Engineer: Which surface of the target does this binder cover?

Analyst: The target is a glutaredoxin family protein from Actinomycetota. The antibody Fv sits over the end of a helix and the loop after it, plus a second loop near the C-terminus. It is a strongly charged surface, mostly acidic with some basic residues, and it has a few leucines and glycines. All structures and binding outcomes discussed here are calculated, not measured.

Engineer: These are the starting sequences, numbered sequentially along each chain.

Target: MKVTIIGRPGCHLCEVAEGVIKDLILERDIEFEKLSILDDPKLAARYSEEIPVILIDGKVHDIFRVDEKRFLNAIGDGSTR

Starting binder, VH and VL: VH: QVQLTESGPGLVAPSQSLSITCTVSGFSLTDYHIHWVRQPPGKGLEWLVVIKQNGKTYYNSALKSRLSISKDNSKSQVFLKMNSLQTDDTAMYYCARFGPKDYWGQGTTLTVSS VL: DIELTQSPATLSVTPGDSVSLSCRASQSIENKLHWYQQKSHESPRLLIKYASKLESGIPSRFSGSGSGTDFTLSINSVETEDFGMYFCQQKFDYPYTFGGGTKLEIK

A model of the two together, with the target as the first chain:
């Protein structure tokens, strides 16, 4: 399973979302990647002004923020942490 | 190469306080949680506390009144403190970084004896 | 707190025997059950994660099964290096409790 965050440097919402995701996945067997719209015109075109975009296995899970319970459910984890 | 190493006083008298240090290398404390686990001689493992990468902490409620945990990210050190030691606090104390791969220190023995 | 009950407390076997060790949780922990081996004077060594996933570098004679509340560690054809203590741990909710352990010893 792979979790991707699409954002850019200096994006406060992106930093908050990244912190929540890292806290939730650090002790799980989950691959993490961070991409920037500044590095890829296709990402900028596709996701325009919806950053941060959170992908789970390539599918959009959420934008702008991460809800802990929704995220854990989406990765198939019923724990409270 | 990820490594965790515990260090502590070895022998302490009852009612005194303990400070054990976990020194880590091969990773940053800003990126991983650190857990403490103890094991009395010949007995099972007891989870004590976690300090998360962001500094948030969760304690085993049975010991919360006597435990505190802190860290210094720049020194790669985690500090476990325990007050009001009794003889049944005699144990091996481990720090660990949990999964997907586990990394455990070799442990440090604490003996609480008069 | 989530309690883990391991049985039997001691298992005496001859090398070549196949064995199963039980861990039972006081509530559902889904697949958040991990198995450790501990030899004398050593730190715990992770064998199985998420009930059934073999850790890298662990011999394939080790396997895990179960979900919810009932979990099993199996060793197919025990080798002399396998004797020692075995603990289960849940990582479903804090505190991340351990079972009381099963001692695997030579008969």
């Amino acid at each position: 399973m792979k979790v991707t965050i699409i954002g850019r440097p200096g994006c406060h919402l992106c930093e908050v979302a990244e912190g929540v995701i890292k806290d939730l996945i650090l002790e799980r067997d989950i691959e993490f990647e961070k991409l920037s719209i500044l590095d890829d015109p296709k990402l900028a075109a596709r996701y325009s002004e919806e950053i941060p975009v959170i992908l789970i296995d390539g599918k959009v899970h959420d934008i702008f923020r991460v809800d802990e319970k929704r995220f854990l459910n989406a990765i198939g984890d019923g724990s409270t942490r | 190469q990820v490594q965790l190493t515990e260090s502590g006083p070895g022998l302490v008298a009852p009612s005194q306080s303990l400070s054990i240090t976990c020194t880590v290398s091969g990773f940053s404390l800003t990126d991983y949680h650190i857990h403490w686990v103890r094991q009395p001689p010949g007995k099972g493992l007891e989870w004590l506390v976690v300090i998360k990468q962001n500094g948030k902490t969760y304690y085993n409620s049975a010991l919360k009144s006597r435990l505190s945990i802190s860290k210094d990210n720049s020194k790669s050190q985690v500090f476990l403190k325990m007050n009001s030691l009794q003889t049944d606090d005699t144990a091996m104390y481990y720090c660990a970084r949990f999964g997907p791969k586990d990394y455990w220190g070799q442990g440090t023995t604490l003996t609480v004896s008069s | 707190d989530i309690e883990l009950t391991q049985s039997p407390a001691t298992l005496s076997v001859t090398p070549g025997d196949s064995v199963s060790l039980s861990c039972r949780a006081s509530q559902s922990i889904e697949n958040k059950l991990h198995w450790y081996q501990q030899k004398s004077h050593e730190s715990p060594r992770l064998l199985i994660k998420y009930a059934s996933k073999l850790e890298s570098g662990i011999p394939s004679r080790f396997s895990g099964s179960g979900s919810g509340t009932d979990f099993t560690l199996s060793i197919n054809s025990v080798e002399t290096e396998d004797f020692g203590m075995y603990f289960c741990q849940q990582k479903f909710d804090y505190p991340y409790t351990f079972g009381g352990g099963t001692k695997l010893e030579i008969k």

Engineer: What holds the starting complex together?

Analyst: In the model, VH Lys52 forms a salt bridge with target Asp23, and VH His33 and His35 sit against target Glu27. On the other chain, VL Lys32 pairs with target Asp77 and VL Lys53 with target Asp29. VH Tyr58 and VL Tyr94 pack on target Arg81, and VL Phe92 covers target Gly78 and Ser79.

Engineer: The first mutant is VH Tyr32Pro + VL Tyr50Phe. What did those tyrosines do?

Analyst: VH Tyr32 has only slight contact with target Leu26. VL Tyr50 hydrogen-bonds to the backbone of target Glu27 and packs on target Asp29. The double mutant is predicted to impair binding severely, so the starting design remains the running best. The model finds no dependable placement for either new residue. Proline stiffens the backbone and phenylalanine lacks tyrosine's hydroxyl, but the pair cannot show which change matters.

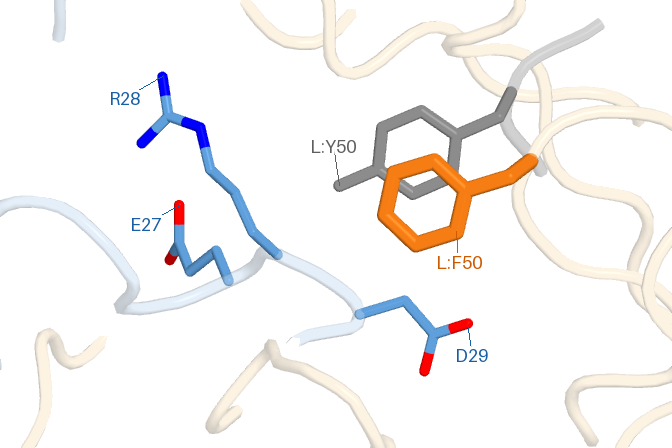
VL Tyr50Phe near target Glu27, Arg28 and Asp29, with the old side chain gray, the new one orange and the target's residues blue. Here and below, any dashes link polar atoms that lie close in one sampled model; the text goes by what most predictions agree on, which may be fewer bonds.

Engineer: Next is VL Lys32His + VL Lys53Tyr.

Analyst: Both lysines make salt bridges, Lys32 with target Asp77 and Lys53 with target Asp29. This mutant ranks far lower, and neither substitution is kept. Again the new residues have no trustworthy pose. A likely reason is lost charge pairing, since tyrosine is neutral and histidine is at most partly charged, though the two effects can't be separated.

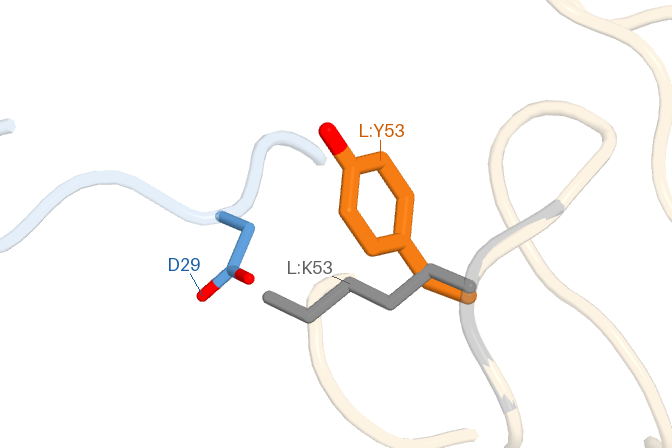
VL Lys53Tyr near target Asp29, with the variant laid onto the earlier design's pose.

Engineer: What about VH Tyr58Ser alone?

Analyst: Tyr58 packs its ring on target Arg81. Computed binding goes down steeply with serine, and the running best is unchanged. The model cannot place Ser58 reliably. Serine is small and has no ring, so it probably can't replace that packing.

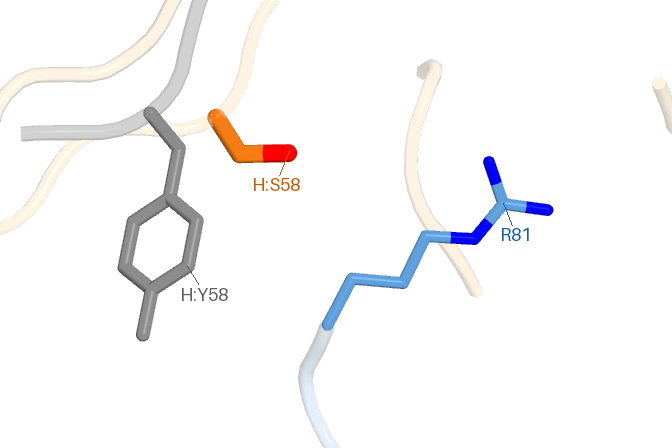
VH Tyr58Ser near target Arg81.

Engineer: Then a gentler change at the same position, paired with one in VL: VH Tyr58Phe + VL Asp93Glu.

Analyst: Tyr58 packs on target Arg81, while VL Asp93 hydrogen-bonds to target Thr80. The pair is predicted to be highly damaging and is dropped. No reliable contacts are modelled for either new side chain. Phenylalanine keeps the ring and glutamate keeps the charge, so the contacts don't explain the size of the fall or say which substitution causes it.

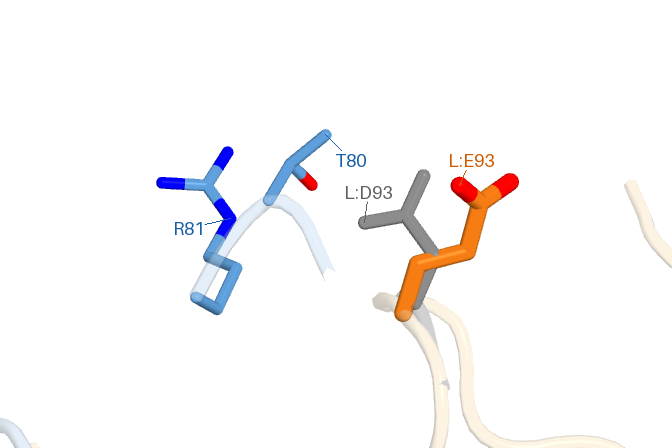
VL Asp93Glu near target Thr80 and Arg81, with the variant laid onto the earlier design's pose.

Engineer: Now VH Gln53Met, by itself.

Analyst: Gln53 rests on target Asp23 and Leu26. The methionine is predicted to improve binding, and this mutant becomes the running best. Met53 packs on target Lys22 and Asp23, and VH His33 gains a hydrogen bond to the backbone of Asp23 as well as packing on it. Methionine is less polar than glutamine, so it probably gives up less when it is packed against the target.

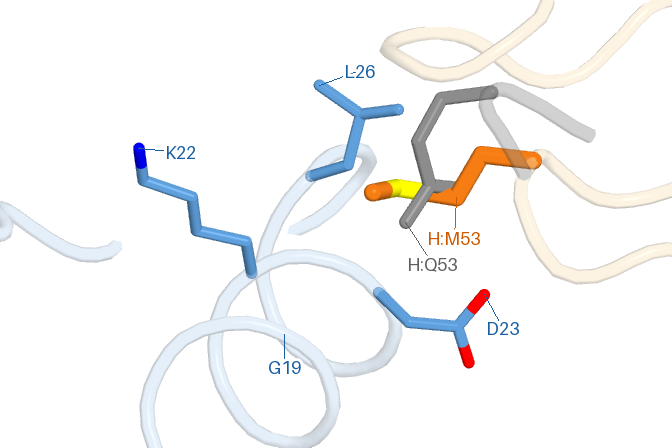
VH Gln53Met near target Gly19, Lys22, Asp23 and Leu26.

Engineer: With Met53 in place, the next mutant is VH His33Arg + VL Glu30Asp.

Analyst: His33 now hydrogen-bonds to the backbone of target Asp23 and packs on target Asp23, Leu26 and Glu27. VL Glu30 hydrogen-bonds to the backbone of target Gly78, although its negative charge lies close to target Asp77. Affinity is expected to be greatly reduced, and both substitutions are discarded. Arg33 does gain a salt bridge with Asp23, but it also brings its positive charge near target Arg28. Asp30 hardly reaches Gly78. Like-charge repulsion at Arg28 may contribute, but the shorter acid in VL could matter too.

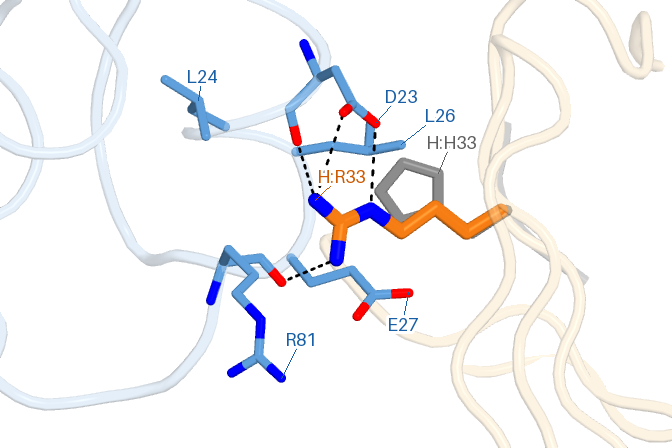
VH His33Arg near target Asp23, Leu24, Leu26, Glu27 and Arg81.

Engineer: Is the charge at VL position 32 needed? The mutant is VL Lys32Asn.

Analyst: Lys32 holds its salt bridge with target Asp77. Asparagine ranks lower than the running best, a plain loss, so lysine stays. Asn32 has no lasting contact with the target. New hydrogen bonds appear from VL Tyr50 to the backbone of Arg28 and from VL Tyr96 to Glu27, yet they don't make up the difference. Asparagine is neutral, so the lost pairing with Asp77 is a reasonable explanation.

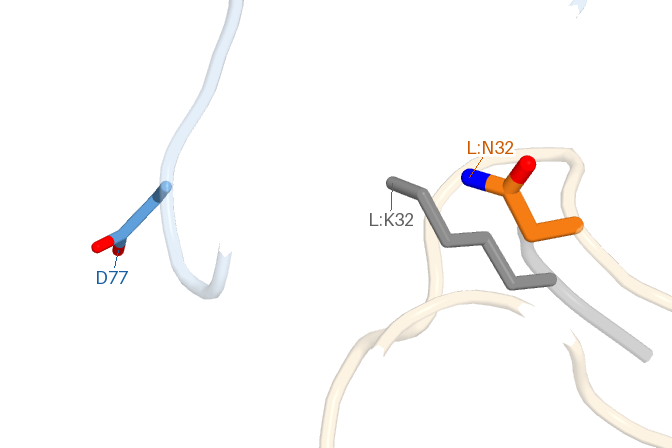
VL Lys32Asn near target Asp77.

Engineer: On the VH side, the next one reverses a charge: VH Lys52Glu.

Analyst: Lys52 makes a salt bridge with target Asp23. The substitution is predicted to be severely damaging, and Lys52 is retained. Glu52 has no pose the model is sure of. Putting a negative side chain where a positive one faced an aspartate probably turns attraction into repulsion.

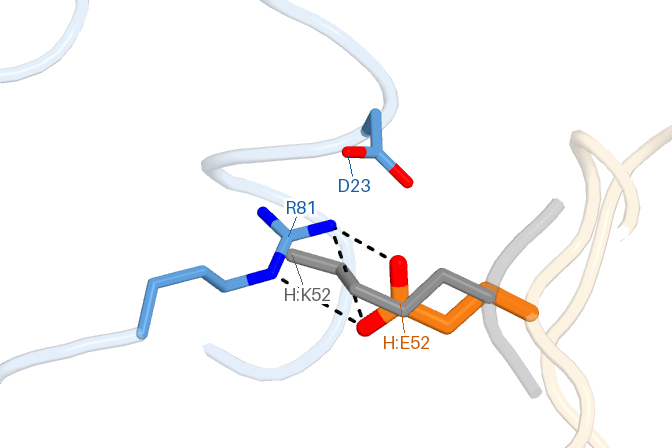
VH Lys52Glu near target Asp23 and Arg81.

Engineer: Back to VL position 32, this time keeping the positive charge: VL Lys32Arg.

Analyst: The residue being replaced is the same lysine, paired with target Asp77. Computed binding falls far below the running best, which keeps Lys32. Arg32 cannot be placed with confidence. Positive charge alone is evidently not enough here; arginine's larger, differently shaped head group may fit poorly, but no contact confirms that.

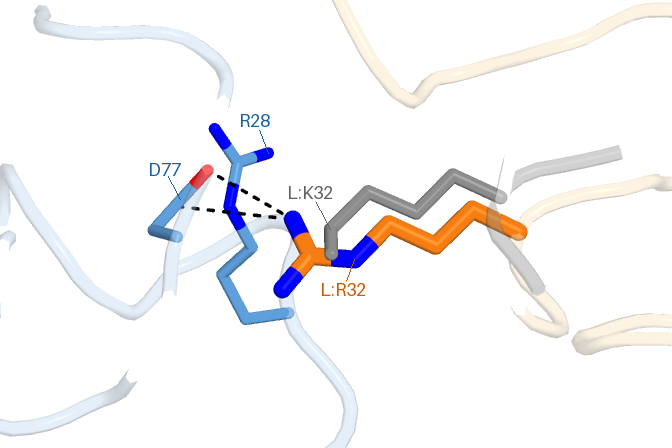
VL Lys32Arg near target Arg28 and Asp77.

Engineer: And VH Tyr58Glu + VL Lys53Arg?

Analyst: Tyr58 packs on target Arg81, and VL Lys53 pairs with target Asp29. Together the substitutions are expected to reduce affinity by a wide margin, so neither is adopted. Arg53 preserves the salt bridge with Asp29, while Glu58 finds no stable partner. Elsewhere, VH Lys52 loses its salt bridge with Asp23, and VL Tyr50 loses a hydrogen bond to the backbone of Asp29. Losing the ring at 58 may be part of the cause, but the pair leaves that open.

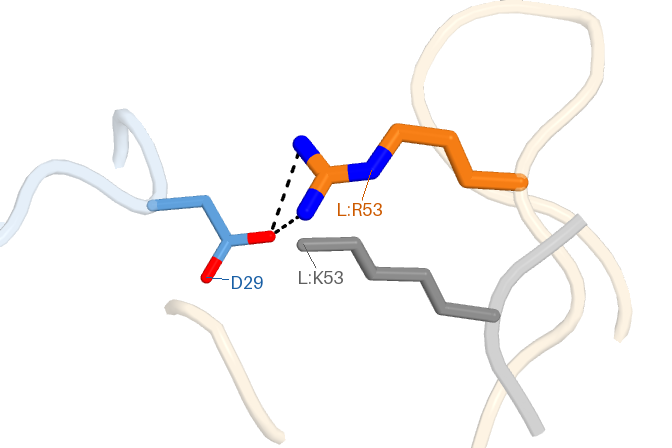
VL Lys53Arg near target Asp29.

Engineer: What does VH Tyr32Asn do?

Analyst: Tyr32 packs on target Leu26 in the running best. The mutant is predicted to be tolerated, with essentially no change, so it doesn't displace the running best. Asn32 makes only marginal contact with Leu26. Asparagine is smaller and more polar, and the flat result suggests that the tyrosine's packing contributes little.

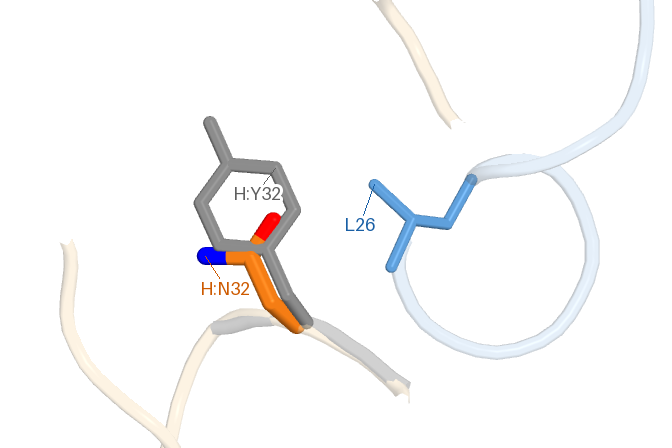
VH Tyr32Asn near target Leu26.

Engineer: The next pair is VH Lys52Arg + VL Asp93Ser.

Analyst: Lys52 has the salt bridge with target Asp23, and VL Asp93 has only light contact with target Ser79 and Thr80. This mutant ranks higher, and both substitutions join the running best. Arg52 keeps the salt bridge and adds a hydrogen bond to the backbone of Asp23. Ser93 packs on target Gly78 and Ser79. Other contacts shift: VH Tyr58 moves from Arg81 to Thr80, and VL Lys32 gives up Asp77 to pack on Arg28. Arginine's extra hydrogen-bonding capacity suits an acidic partner, but the pair doesn't show how much each substitution adds.

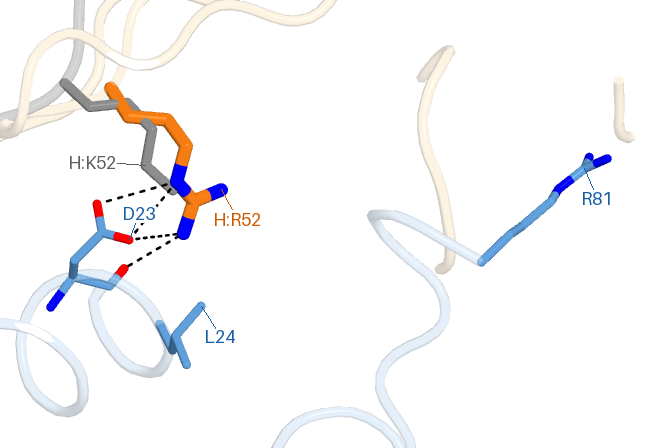
VH Lys52Arg near target Asp23, Leu24 and Arg81.

Engineer: From there, VL Tyr50His.

Analyst: Tyr50 hydrogen-bonds to the backbone of target Glu27 and Asp29, and packs on target Arg28 and Asp29. Computed binding stays about level, and the running best keeps the tyrosine. His50 retains the packing but loses both hydrogen bonds, while VL Lys53 gains packing on Asp29. Histidine is also a flat ring, which may be why it can stand in for tyrosine.

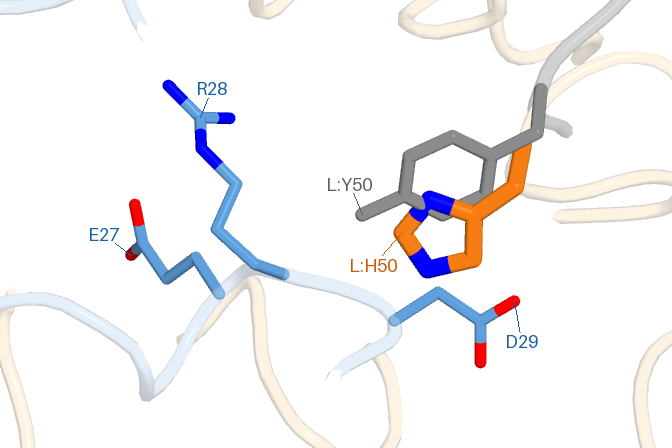
VL Tyr50His near target Glu27, Arg28 and Asp29.

Engineer: Now VH Lys56Arg + VH Tyr58Phe, which brings back phenylalanine at 58 in a different background.

Analyst: Lys56 makes a salt bridge with target Glu68, and Tyr58 now packs on target Thr80. The pair is predicted to be advantageous, and both substitutions are carried forward. Arg56 keeps the salt bridge, but Phe58 makes no lasting contact, and some VL contacts with Ser79 disappear. The listed contacts therefore don't explain the gain, and it can't be divided between the two positions.

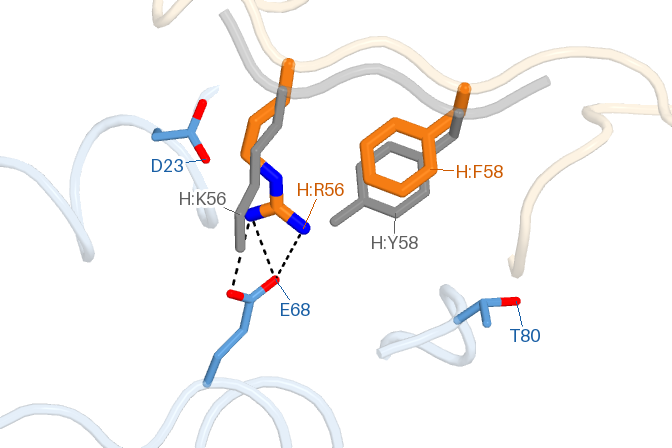
VH Lys56Arg and VH Tyr58Phe near target Asp23, Glu68 and Thr80.

Engineer: What about adding a hydroxyl with VL Phe92Tyr?

Analyst: Phe92 packs on target Gly78, and its backbone hydrogen-bonds to Arg28 and to the backbone of Gly78. The substitution makes no real difference to predicted binding, so phenylalanine stays. Tyr92 keeps both Gly78 contacts and loses the one to Arg28. Both residues are aromatic, which probably explains why they are interchangeable here.

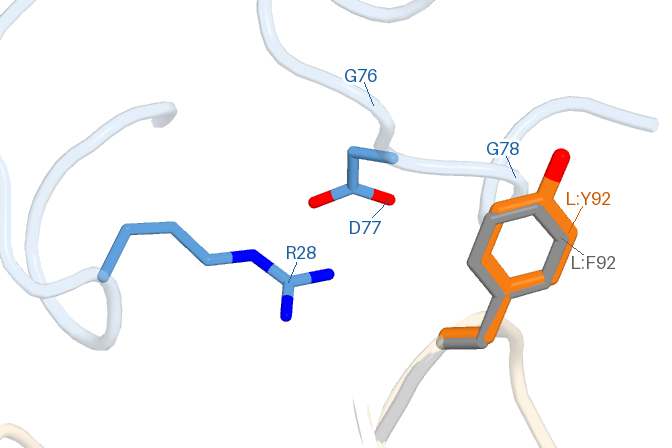
VL Phe92Tyr near target Arg28, Gly76, Asp77 and Gly78.

Engineer: The same VL substitution with another one in VH: VH Phe58Thr + VL Phe92Tyr.

Analyst: Phe58 has no steady target contact, and Phe92 has the Gly78 and Arg28 contacts just described. This mutant is predicted to impair binding, a clear loss, and the running best stands. Thr58 also touches nothing steadily, and Tyr92 again keeps Gly78. VH Arg52 gains a salt bridge with Glu68 but loses its hydrogen bond to the backbone of Asp23. Because Phe92Tyr alone is neutral, suspicion falls on the loss of the ring at 58, or on the combination.

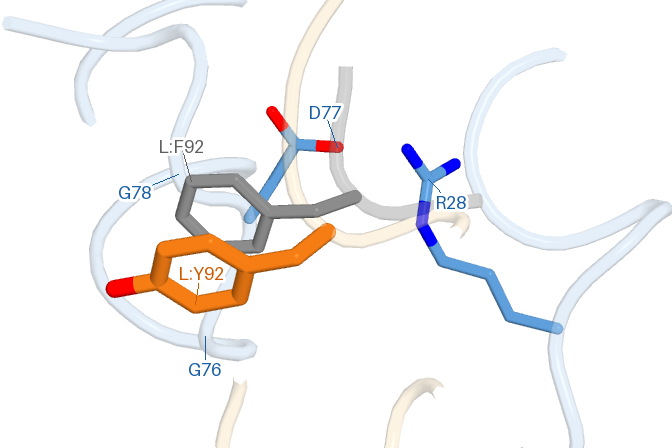
VL Phe92Tyr near target Arg28, Gly76, Asp77 and Gly78.

Engineer: And VH Asn54Ser?

Analyst: Asn54 hydrogen-bonds to target Asp23. Serine ranks level with the running best and is not taken up. Ser54 bonds to Asp23 through both side chain and backbone and also packs on it, while VH Arg52 trades its hydrogen bond to the Asp23 backbone for packing. Both residues are small and polar, so either can probably serve this aspartate.

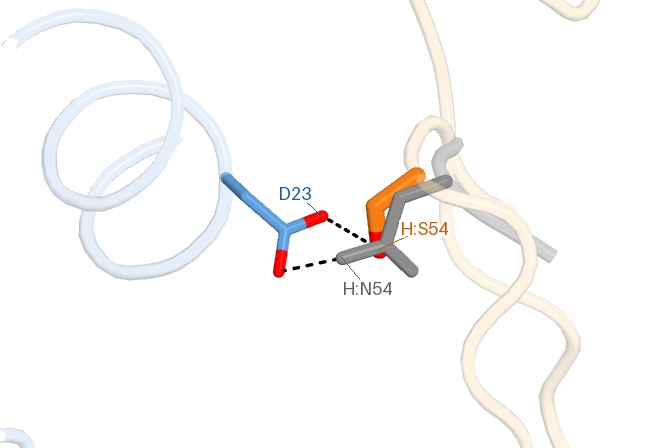
VH Asn54Ser near target Asp23.

Engineer: Which design is best overall, then?

Analyst: It is the one carrying VH Lys52Arg, Gln53Met, Lys56Arg and Tyr58Phe with VL Asp93Ser. It is predicted to bind far better than the starting design.

Final binder, VH and VL: VH: QVQLTESGPGLVAPSQSLSITCTVSGFSLTDYHIHWVRQPPGKGLEWLVVIRMNGRTFYNSALKSRLSISKDNSKSQVFLKMNSLQTDDTAMYYCARFGPKDYWGQGTTLTVSS VL: DIELTQSPATLSVTPGDSVSLSCRASQSIENKLHWYQQKSHESPRLLIKYASKLESGIPSRFSGSGSGTDFTLSINSVETEDFGMYFCQQKFSYPYTFGGGTKLEIK

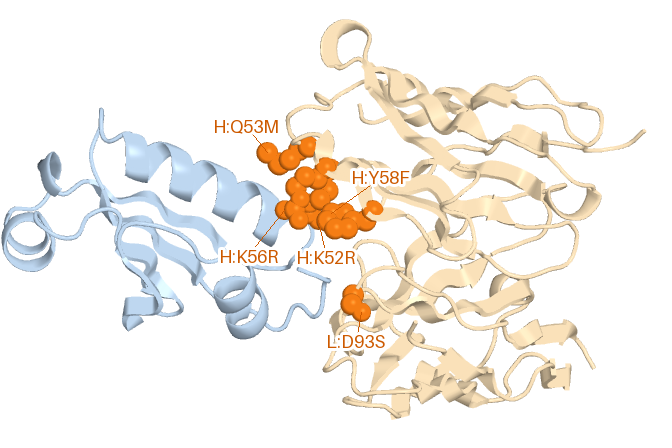
The whole final complex, with the target pale blue, the binder pale orange and the side chains that differ from the start shown as orange spheres.

Engineer: What does this target want from a binder?

Analyst: The predictions favor basic side chains facing its acids. At VH 52, lysine or arginine suits Asp23, and an acid there should be avoided. At VH 56, a basic residue pairs with Glu68. VL 32 favors lysine specifically: asparagine and arginine each lose on their own, and histidine loses in a pair. Lysine at VL 53 pairs with Asp29; its replacements were tried only in losing pairs, so their own effects are unknown.

Beside those charges, VH 53 favors apolar methionine over glutamine. VH 33 is best left as histidine, though arginine was tested only alongside another change. An aromatic residue looks preferable at VH 58: serine fails alone, and glutamate and threonine fail in pairs. Phenylalanine there has a mixed record, losing in one pair and winning in another. At VL 93, serine appears in a winning pair and glutamate in a losing one, which is only a hint against a longer acid.

Some positions are forgiving. VH 32 accepts tyrosine or asparagine, VH 54 asparagine or serine, VL 50 tyrosine or histidine, and VL 92 phenylalanine or tyrosine. The predictions favor leaving these alone and putting effort into the charge pairs around Asp23 and Glu68 and the apolar contact beside them.